The target is a DUF5680 domain-containing protein from Enterobacteriaceae. Its binding site comprises a β-strand, a neighbouring loop and part of a helix.

Target sequence: MTENLRQLLSFLLKAKQCTYASSGGITNKVSPFNGAKILEYEEGELFYRDLYFGSLQFTGQEVIYQKGNSVWSMSYSGKCSKGVSPEIIYDFLRQALSKSTLEAPFRGPLTLYGDNGLHYTNLYTGNIDFFSGHEQIWQDEVLAYQLYYSGGWID

Starting 68-residue minibinder: MKQLTREQAERIVARWRRLPGFGIVREYDDSRPGRLEFVVAHVHGNWRVFVYRDRKTGELVYFLARIN

The predicted pose of the binder on its target:
């Protein structure tokens, strides 16, 4: 039970890292859903998909399948503020997301300070089975980015 | 990133497929494609064998990389 849960959490973290790193690669195939971007990772009987629309203002969903059955999902909506460099903000977001842990694998750590006045926060309630949260990036006193998320097990 | 021949890539991936922790990454995006089209990445540990298709020739190109 606890070992199985730890295996699923480790898979989730690995899937995010592998797809996150892959998204920094070169060009991609055309999505089978008009306007969607899709990142997938599979290992053994576990399969992860992140499907989202948009770039500076976006919404999407992550799903884990086990033996072809959906077992976990997280939905999210986020936006980067206009007038802020999206490249800088998304680079910092990637740094924060790379510091996810097995204890809180949804997004980044509770807090992270970066260069140039950057500050990441991630506040949430619940656990992997049923949760919601809100992450933000501030540049000095300006809210540059935010995202709301929620999810849990799927029976 | 080190380019591999097809034979080199196939040997590495065949070995990795028999090990625990072998995984595969796919990605779909309607952004402007460059010269190389991403096909898949084979994953084992911090290592990746990236597979691309050269859009001009249709041939596959392989790269070995260590992430982190």
């Amino acid at each position: 039970m606890t070992e199985n849960l730890r295996q699923l959490l480790s898979f989730l973290l690995k899937a995010k890292q592998c797809t996150y790193a892959s998204s920094g690669g070169i060009t991609n195939k055309v999505s089978p859903f008009n306007g969607a971007k899709i990142l997938e990772y599979e290992e053994g009987e576990l399969f992860y998909r992140d499907l989202y629309f948009g770039s500076l203002q976006f919404t999407g969903q992550e799903v884990i399948y086990q033996k072809g059955n959906s077992v976990w999902s997280m939905s999210y909506s986020g936006k980067c503020s206009k007038g802020v460099s999206p490249e800088i903000i998304y680079d910092f977001l990637r740094q924060a997301l790379s510091k996810s842990t097995l204890e809180a694998p949804f997004r980044g750590p509770l807090t992270l300070y970066g260069d140039n006045g950057l500050h990441y926060t991630n506040l949430y309630t619940g656990n992997i089975d049923f949760f919601s949260g809100h992450e933000q990036i501030w540049q000095d006193e300006v809210l540059a980015y935010q995202l709301y998320y929620s999810g849990g097990w799927i029976d | 990133m080190k380019q591999l021949t097809r034979e080199q890539a196939e040997r590495i991936v065949a070995r990795w497929r028999r090990l625990p922790g072998f995984g595969i990454v796919r990605e779909y995006d309607d952004s402007r494609p460059g010269r190389l089209e991403f096909v898949v990445a084979h994953v084992h540990g911090n290592w990746r064998v990236f597979v691309y298709r050269d859009r001009k020739t249709g041939e596959l190109v392989y790269f070995l990389a260590r992430i982190n």

The binder's first strand pairs with the target strand spanning Lys37 to Glu43, while its second strand meets target Thr27 in the loop and Cys18 in the helix. All structures and outcomes here are computed predictions, not measurements. Each round mutates the working design, meaning the best binder so far, and is compared with it.

## Round 1: position 28

Tyrosine 28 to alanine removes a ring lying against target Lys29, Ser31 and Ile38, at a position whose backbone pairs with Ile38. Predicted affinity decreases, and the mutation is dropped. The variant has no reliable placement, suggesting that the ring helps anchor the strand.

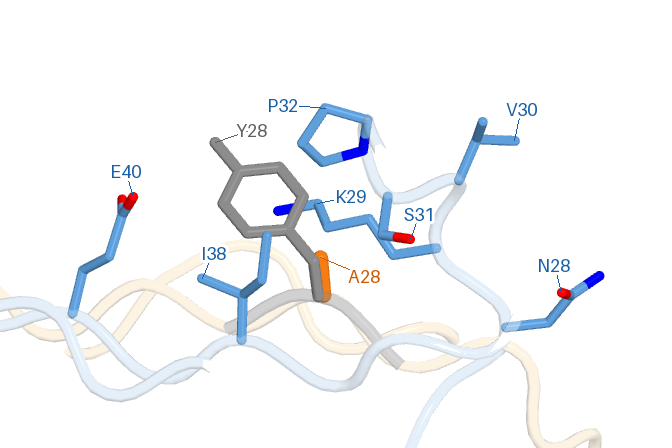
Tyrosine 28 to alanine near target Lys29, Ser31 and Ile38, with the old side chain gray, the new one orange and target residues blue. Dashes in these pictures mark polar contacts in a single prediction; the text counts only contacts that most of the models share.

## Round 2: positions 22 and 24

Phenylalanine 22 to lysine accompanies isoleucine 24 to methionine. Phe22 grazes target Glu42 through Gly44, while Ile24 rests against Glu42 and pairs with its backbone. The modelled interaction gets much weaker, and both are discarded. Docking becomes uncertain; losing a strand-favoring isoleucine may contribute, but neither mutation is isolated.

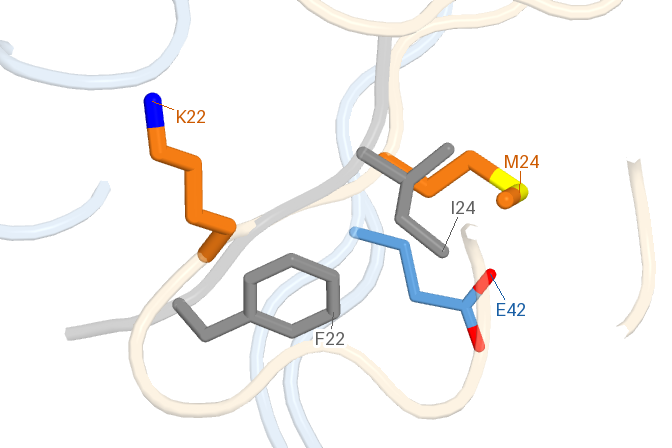
Isoleucine 24 to methionine and phenylalanine 22 to lysine, with target Glu42.

## Round 3: position 23

Glycine 23 to asparagine adds a side chain where the binder skims target Tyr41, Glu42 and Glu43. The variant is expected to be a much weaker binder and is set aside. No dependable complex emerges, perhaps because a side chain crowds the paired strands.

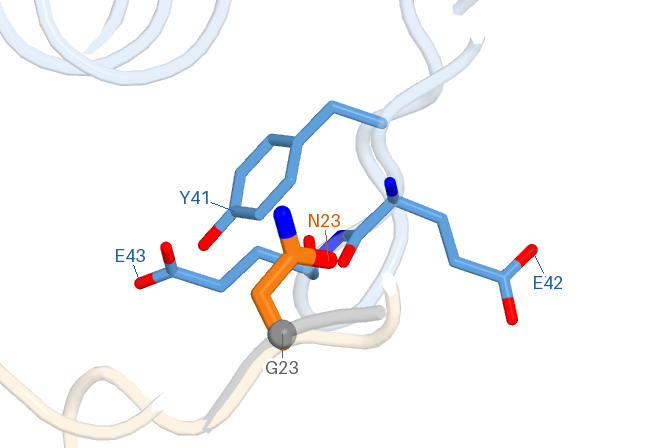
Glycine 23 to asparagine, overlaid on the earlier pose beside target Tyr41, Glu42 and Glu43.

## Round 4: positions 23 and 38

Glycine 23 to lysine alters the same spot, while phenylalanine 38 to methionine changes a residue whose backbone pairs with target Thr27. Predicted affinity decreases sharply, and neither is kept. The binding mode is unresolved. Crowding at position 23 would fit both replacements, although Met38 may also matter.

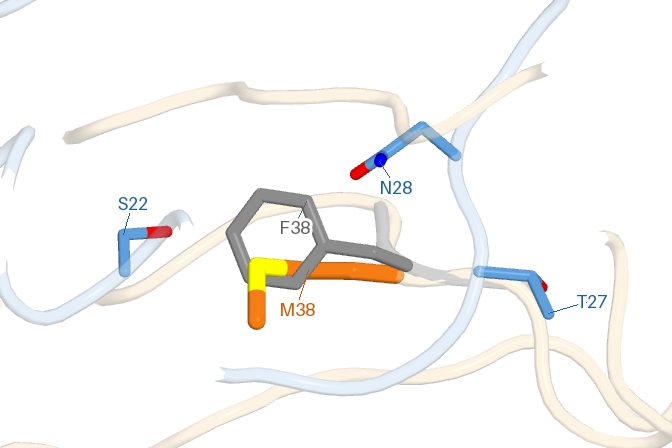
Phenylalanine 38 to methionine, overlaid on the earlier pose beside target Ser22, Thr27 and Asn28.

## Round 5: position 27

Glutamate 27 to lysine reverses a charge lying against target Leu39. The modelled interaction gets much stronger, and this becomes the working design. Lys27 retains that contact, reaches target Ser22 and hydrogen-bonds to its backbone. The gain plausibly reflects a long side chain whose amine can donate to a carbonyl, as glutamate cannot.

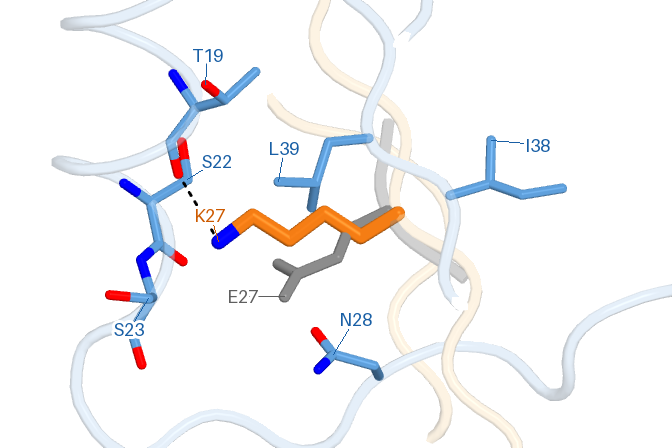
Glutamate 27 to lysine, with target Ser22 and Leu39.

## Round 6: position 43

Valine 43 to alanine shortens a second-strand side chain nestled against target Cys18 and Tyr41. A large decrease in predicted affinity follows, so valine stays. The binder cannot be placed reliably, possibly because alanine leaves this hydrophobic patch uncovered.

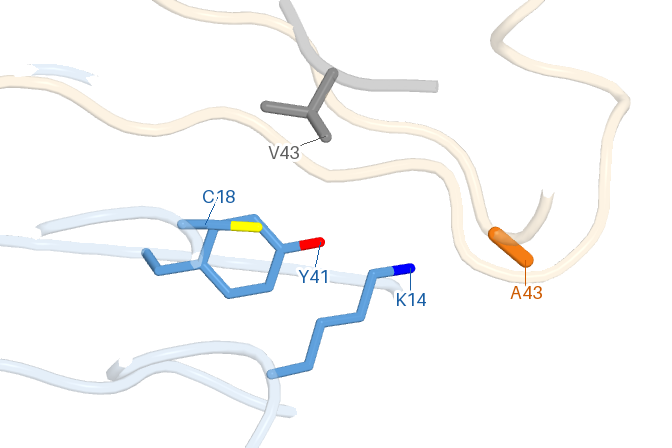
Valine 43 to alanine, overlaid on the earlier pose beside target Cys18 and Tyr41.

## Round 7: positions 27 and 67

Lysine 27 to asparagine comes with isoleucine 67 to tyrosine. Lys27 contacts target Ser22 and Leu39; Ile67, in the fourth strand, has no consistent partner. A weaker binder is expected, and both are dropped. Asn27 keeps Leu39 and bonds through its backbone to target Thr27 but loses Ser22, while Tyr67 brushes target Gln17 and Cys18. Asparagine's shorter reach is one possible cause.

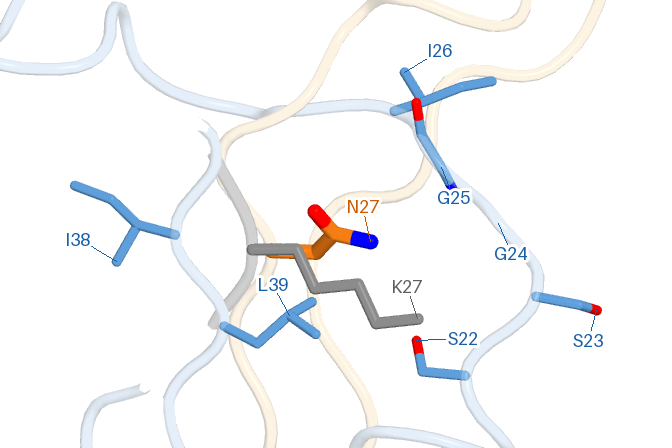
Lysine 27 to asparagine, with target Ser22 and Leu39.

## Round 8: position 43

Valine 43 to lysine puts a charge at the contact with target Cys18 and Tyr41. The modelled interaction gets far weaker, and valine again stays. Like alanine, lysine yields no trustworthy complex, suggesting that this patch needs moderate nonpolar bulk.

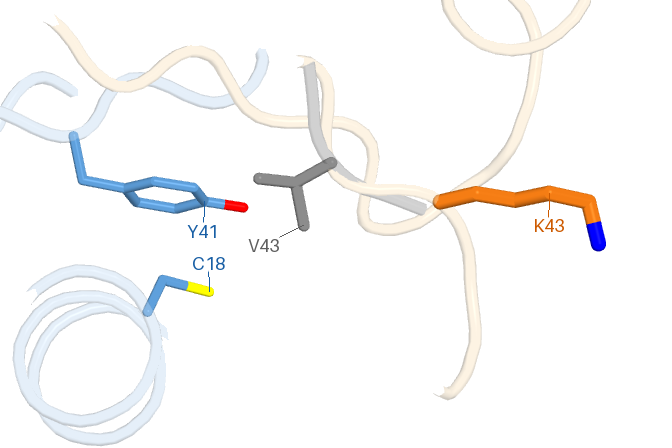
Valine 43 to lysine, overlaid on the earlier pose beside target Cys18 and Tyr41.

## Round 9: positions 33 and 55

Proline 33 to alanine and arginine 55 to lysine alter loop residues that graze target Thr27 and Asn28, respectively. Predicted affinity increases, and both enter the working design.

Ala33 remains peripheral, while Lys55 hydrogen-bonds to target Thr27. Binder Asp29 gains a hydrogen bond to target Asn28 and backbone pairing with target Ser31, and binder Leu36 pairs with Thr27. Binder Lys27 loses its bond to target Ser22. The loops may settle together better, though neither mutation can be credited alone.

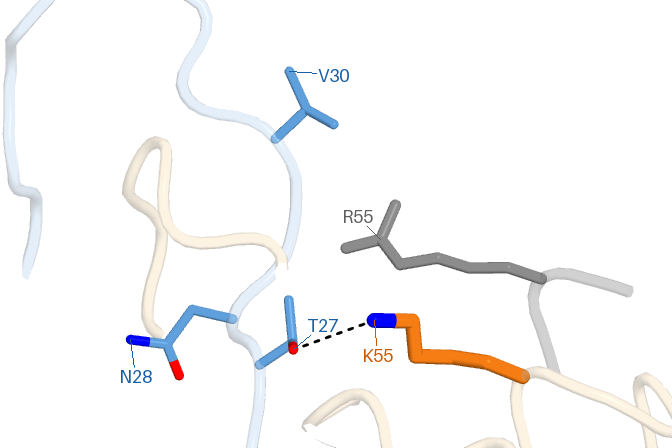
Arginine 55 to lysine, with target Thr27, Asn28 and Val30.

## Round 10: positions 27 and 37

Lysine 27 to arginine joins glutamate 37 to phenylalanine. Lys27 now bonds to the backbones of target Ala21 and Lys29 and touches Asn28 and Leu39; second-strand Glu37 lies against target Lys29. This variant is expected to be a far weaker binder and is rejected. Its placement is uncertain, and either bulkier side chain might disturb the target loop.

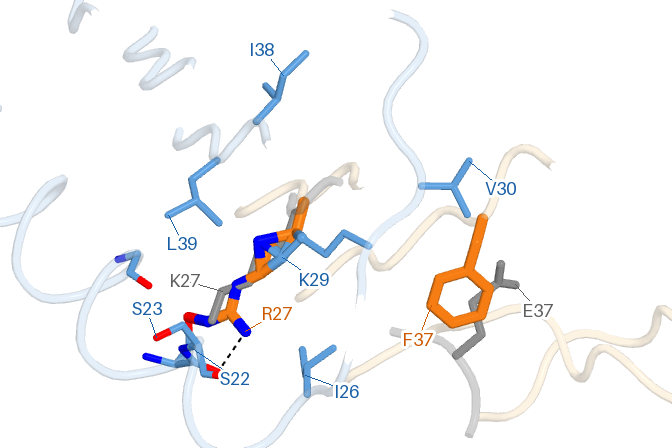
Lysine 27 to arginine and glutamate 37 to phenylalanine, with target Ser22, Lys29 and Leu39.

## Round 11: positions 37 and 48

Glutamate 37 to aspartate shortens the neighbour of target Lys29, and arginine 48 to aspartate changes a third-strand residue skimming target Cys18. Predicted affinity decreases greatly, so neither is retained. Asp37 only brushes target Thr27, Asp48 has no lasting contact, and binder Lys27 and Tyr28 lose some loop contacts. Lost reach toward Lys29 may contribute.

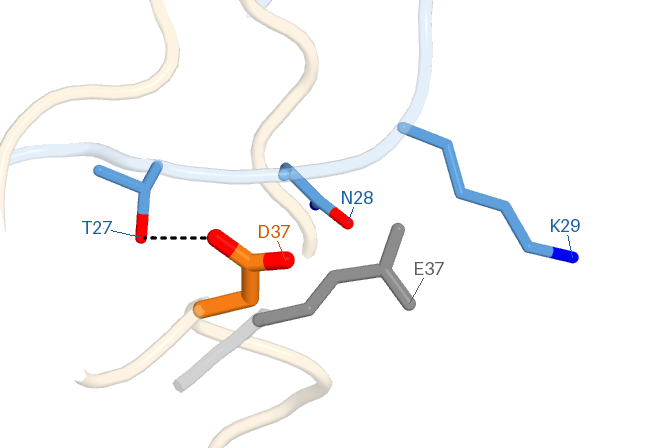
Glutamate 37 to aspartate, with target Thr27, Asn28 and Lys29.

## Round 12: positions 28 and 33

Tyrosine 28 to phenylalanine is paired with alanine 33 to isoleucine. Tyr28 now lies along target Lys29 through Pro32 and Ile38, while Ala33 grazes target Thr27. The modelled interaction gets much weaker, and both are dropped. No clear binding mode remains; the missing hydroxyl, the added loop bulk or both could be responsible.

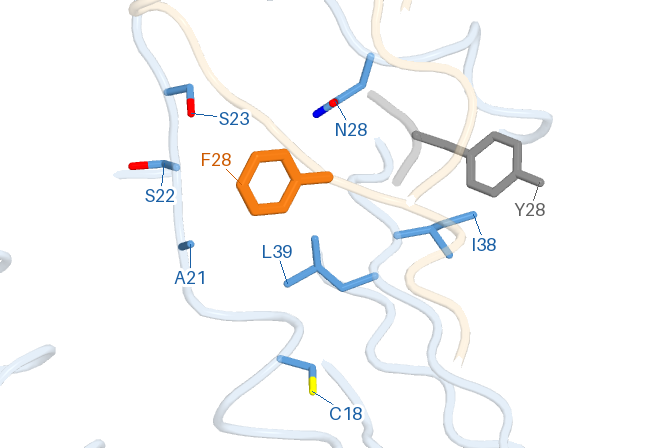
Tyrosine 28 to phenylalanine, overlaid on the earlier pose with target Asn28, Ile38 and Leu39.

## Round 13: position 26

Arginine 26 to lysine changes a residue that forms a salt bridge with target Glu42 and backbone bonds with target Glu40. Predicted affinity decreases steeply, so arginine stays. Lys26 keeps the backbone pairing but loses the bridge, and binder Lys27, Tyr28 and Asp30 each give up loop contacts. Arginine's reach and forked tip appear to matter beyond its charge.

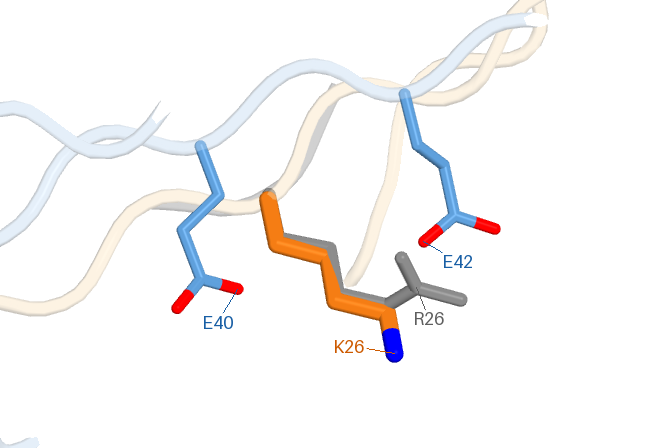
Arginine 26 to lysine, with target Glu40 and Glu42.

## Round 14: positions 28 and 32

Tyrosine 28 to isoleucine replaces the ring spanning the target's loop and Ile38, while arginine 32 to lysine alters a loop residue touching target Val30. A much weaker binder is expected, and the pair is discarded. Docking is unreliable, consistent with a preference for tyrosine, although Lys32 may share responsibility.

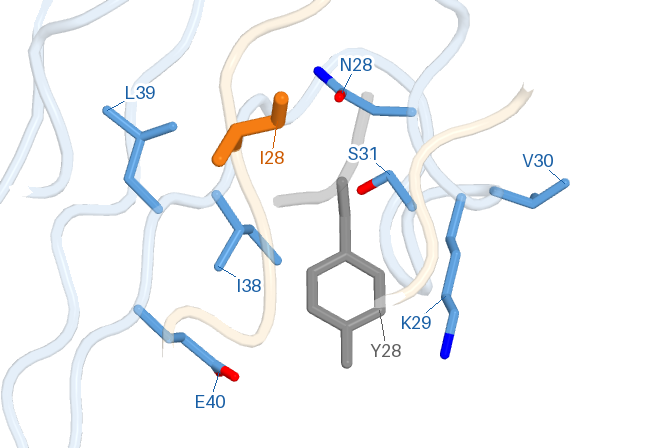
Tyrosine 28 to isoleucine, overlaid on the earlier pose beside target Lys29, Val30, Ser31 and Ile38.

## Round 15: positions 31 and 61

Serine 31 to asparagine changes a loop residue brushing target Thr27 and Asn28; valine 61 to leucine changes a fourth-strand residue with no persistent target contact. The modelled interaction gets stronger, and both are carried forward. Asn31 merely grazes Thr27 and Leu61 stays off the interface, so the contacts do not explain the gain.

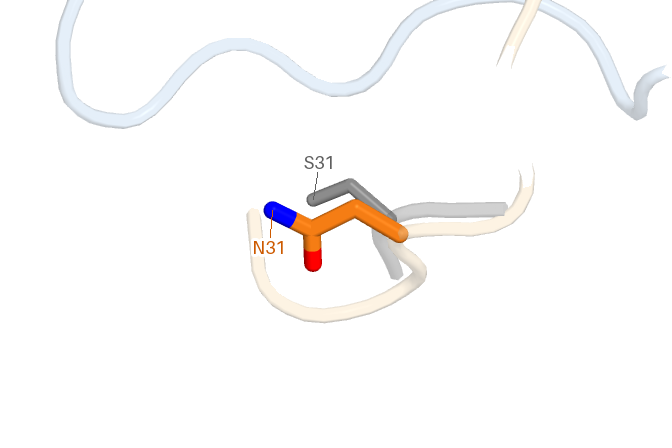
Serine 31 to asparagine, with no target residue close enough to draw.

## Round 16: position 37

Glutamate 37 to aspartate, now alone, shortens the side chain against target Lys29. Predicted affinity decreases sharply, and glutamate is kept. Asp37 only skims target Asn28. Target Lys29 bonds to the backbone of binder Val39 and sits near the like-charged binder Arg26. Binder Val25 loses target Cys18, and binder Asp29 loses its bonds to target Asn28 and Ser31. Glutamate's length probably helps position Lys29 and offset its charge.

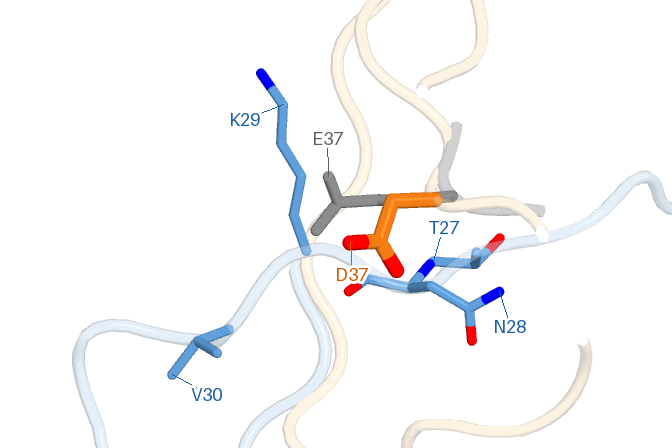
Glutamate 37 to aspartate, with target Asn28, Lys29 and Val30.

## The resulting design

The best design is that of round 15, expected to be a much stronger binder than the start, with a confidently modelled interface. It carries glutamate 27 to lysine, serine 31 to asparagine, proline 33 to alanine, arginine 55 to lysine and valine 61 to leucine.

Final sequence: MKQLTREQAERIVARWRRLPGFGIVRKYDDNRAGRLEFVVAHVHGNWRVFVYRDKKTGELLYFLARIN

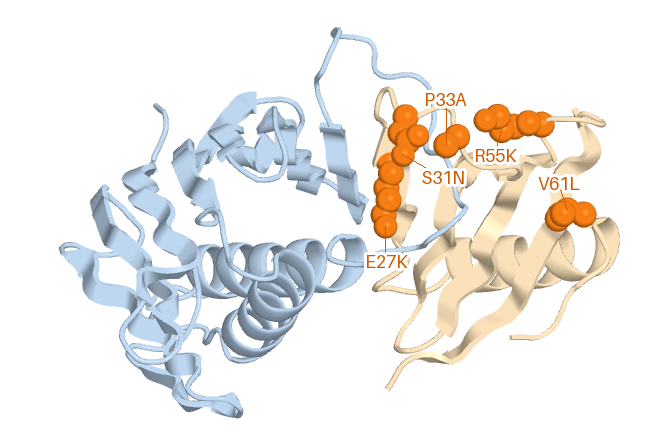
The final complex, with the target pale blue, the binder pale orange and side chains that differ from the start as orange spheres.

The predictions favor a binder whose backbone at positions 24, 26 and 28 pairs with target Glu42, Glu40 and Ile38, while positions 27, 29, 36 and 38 pair with the target loop. Single mutations support glycine at 23 for close approach, arginine at 26 for the salt bridge, lysine at 27 to reach the loop backbone and tyrosine at 28 for broad packing. They also favor glutamate at 37 beside target Lys29 and valine at 43 against target Cys18 and Tyr41. Binder Ala33 with Lys55, and Asn31 with Leu61, are supported only as pairs.

The models disfavor bulk at 23, an acid at 27, loss of the ring at 28, and a smaller or charged residue at 43. Even charge-preserving swaps, lysine at 26 or aspartate at 37, greatly decrease predicted affinity, so side-chain length and shape appear to count alongside charge.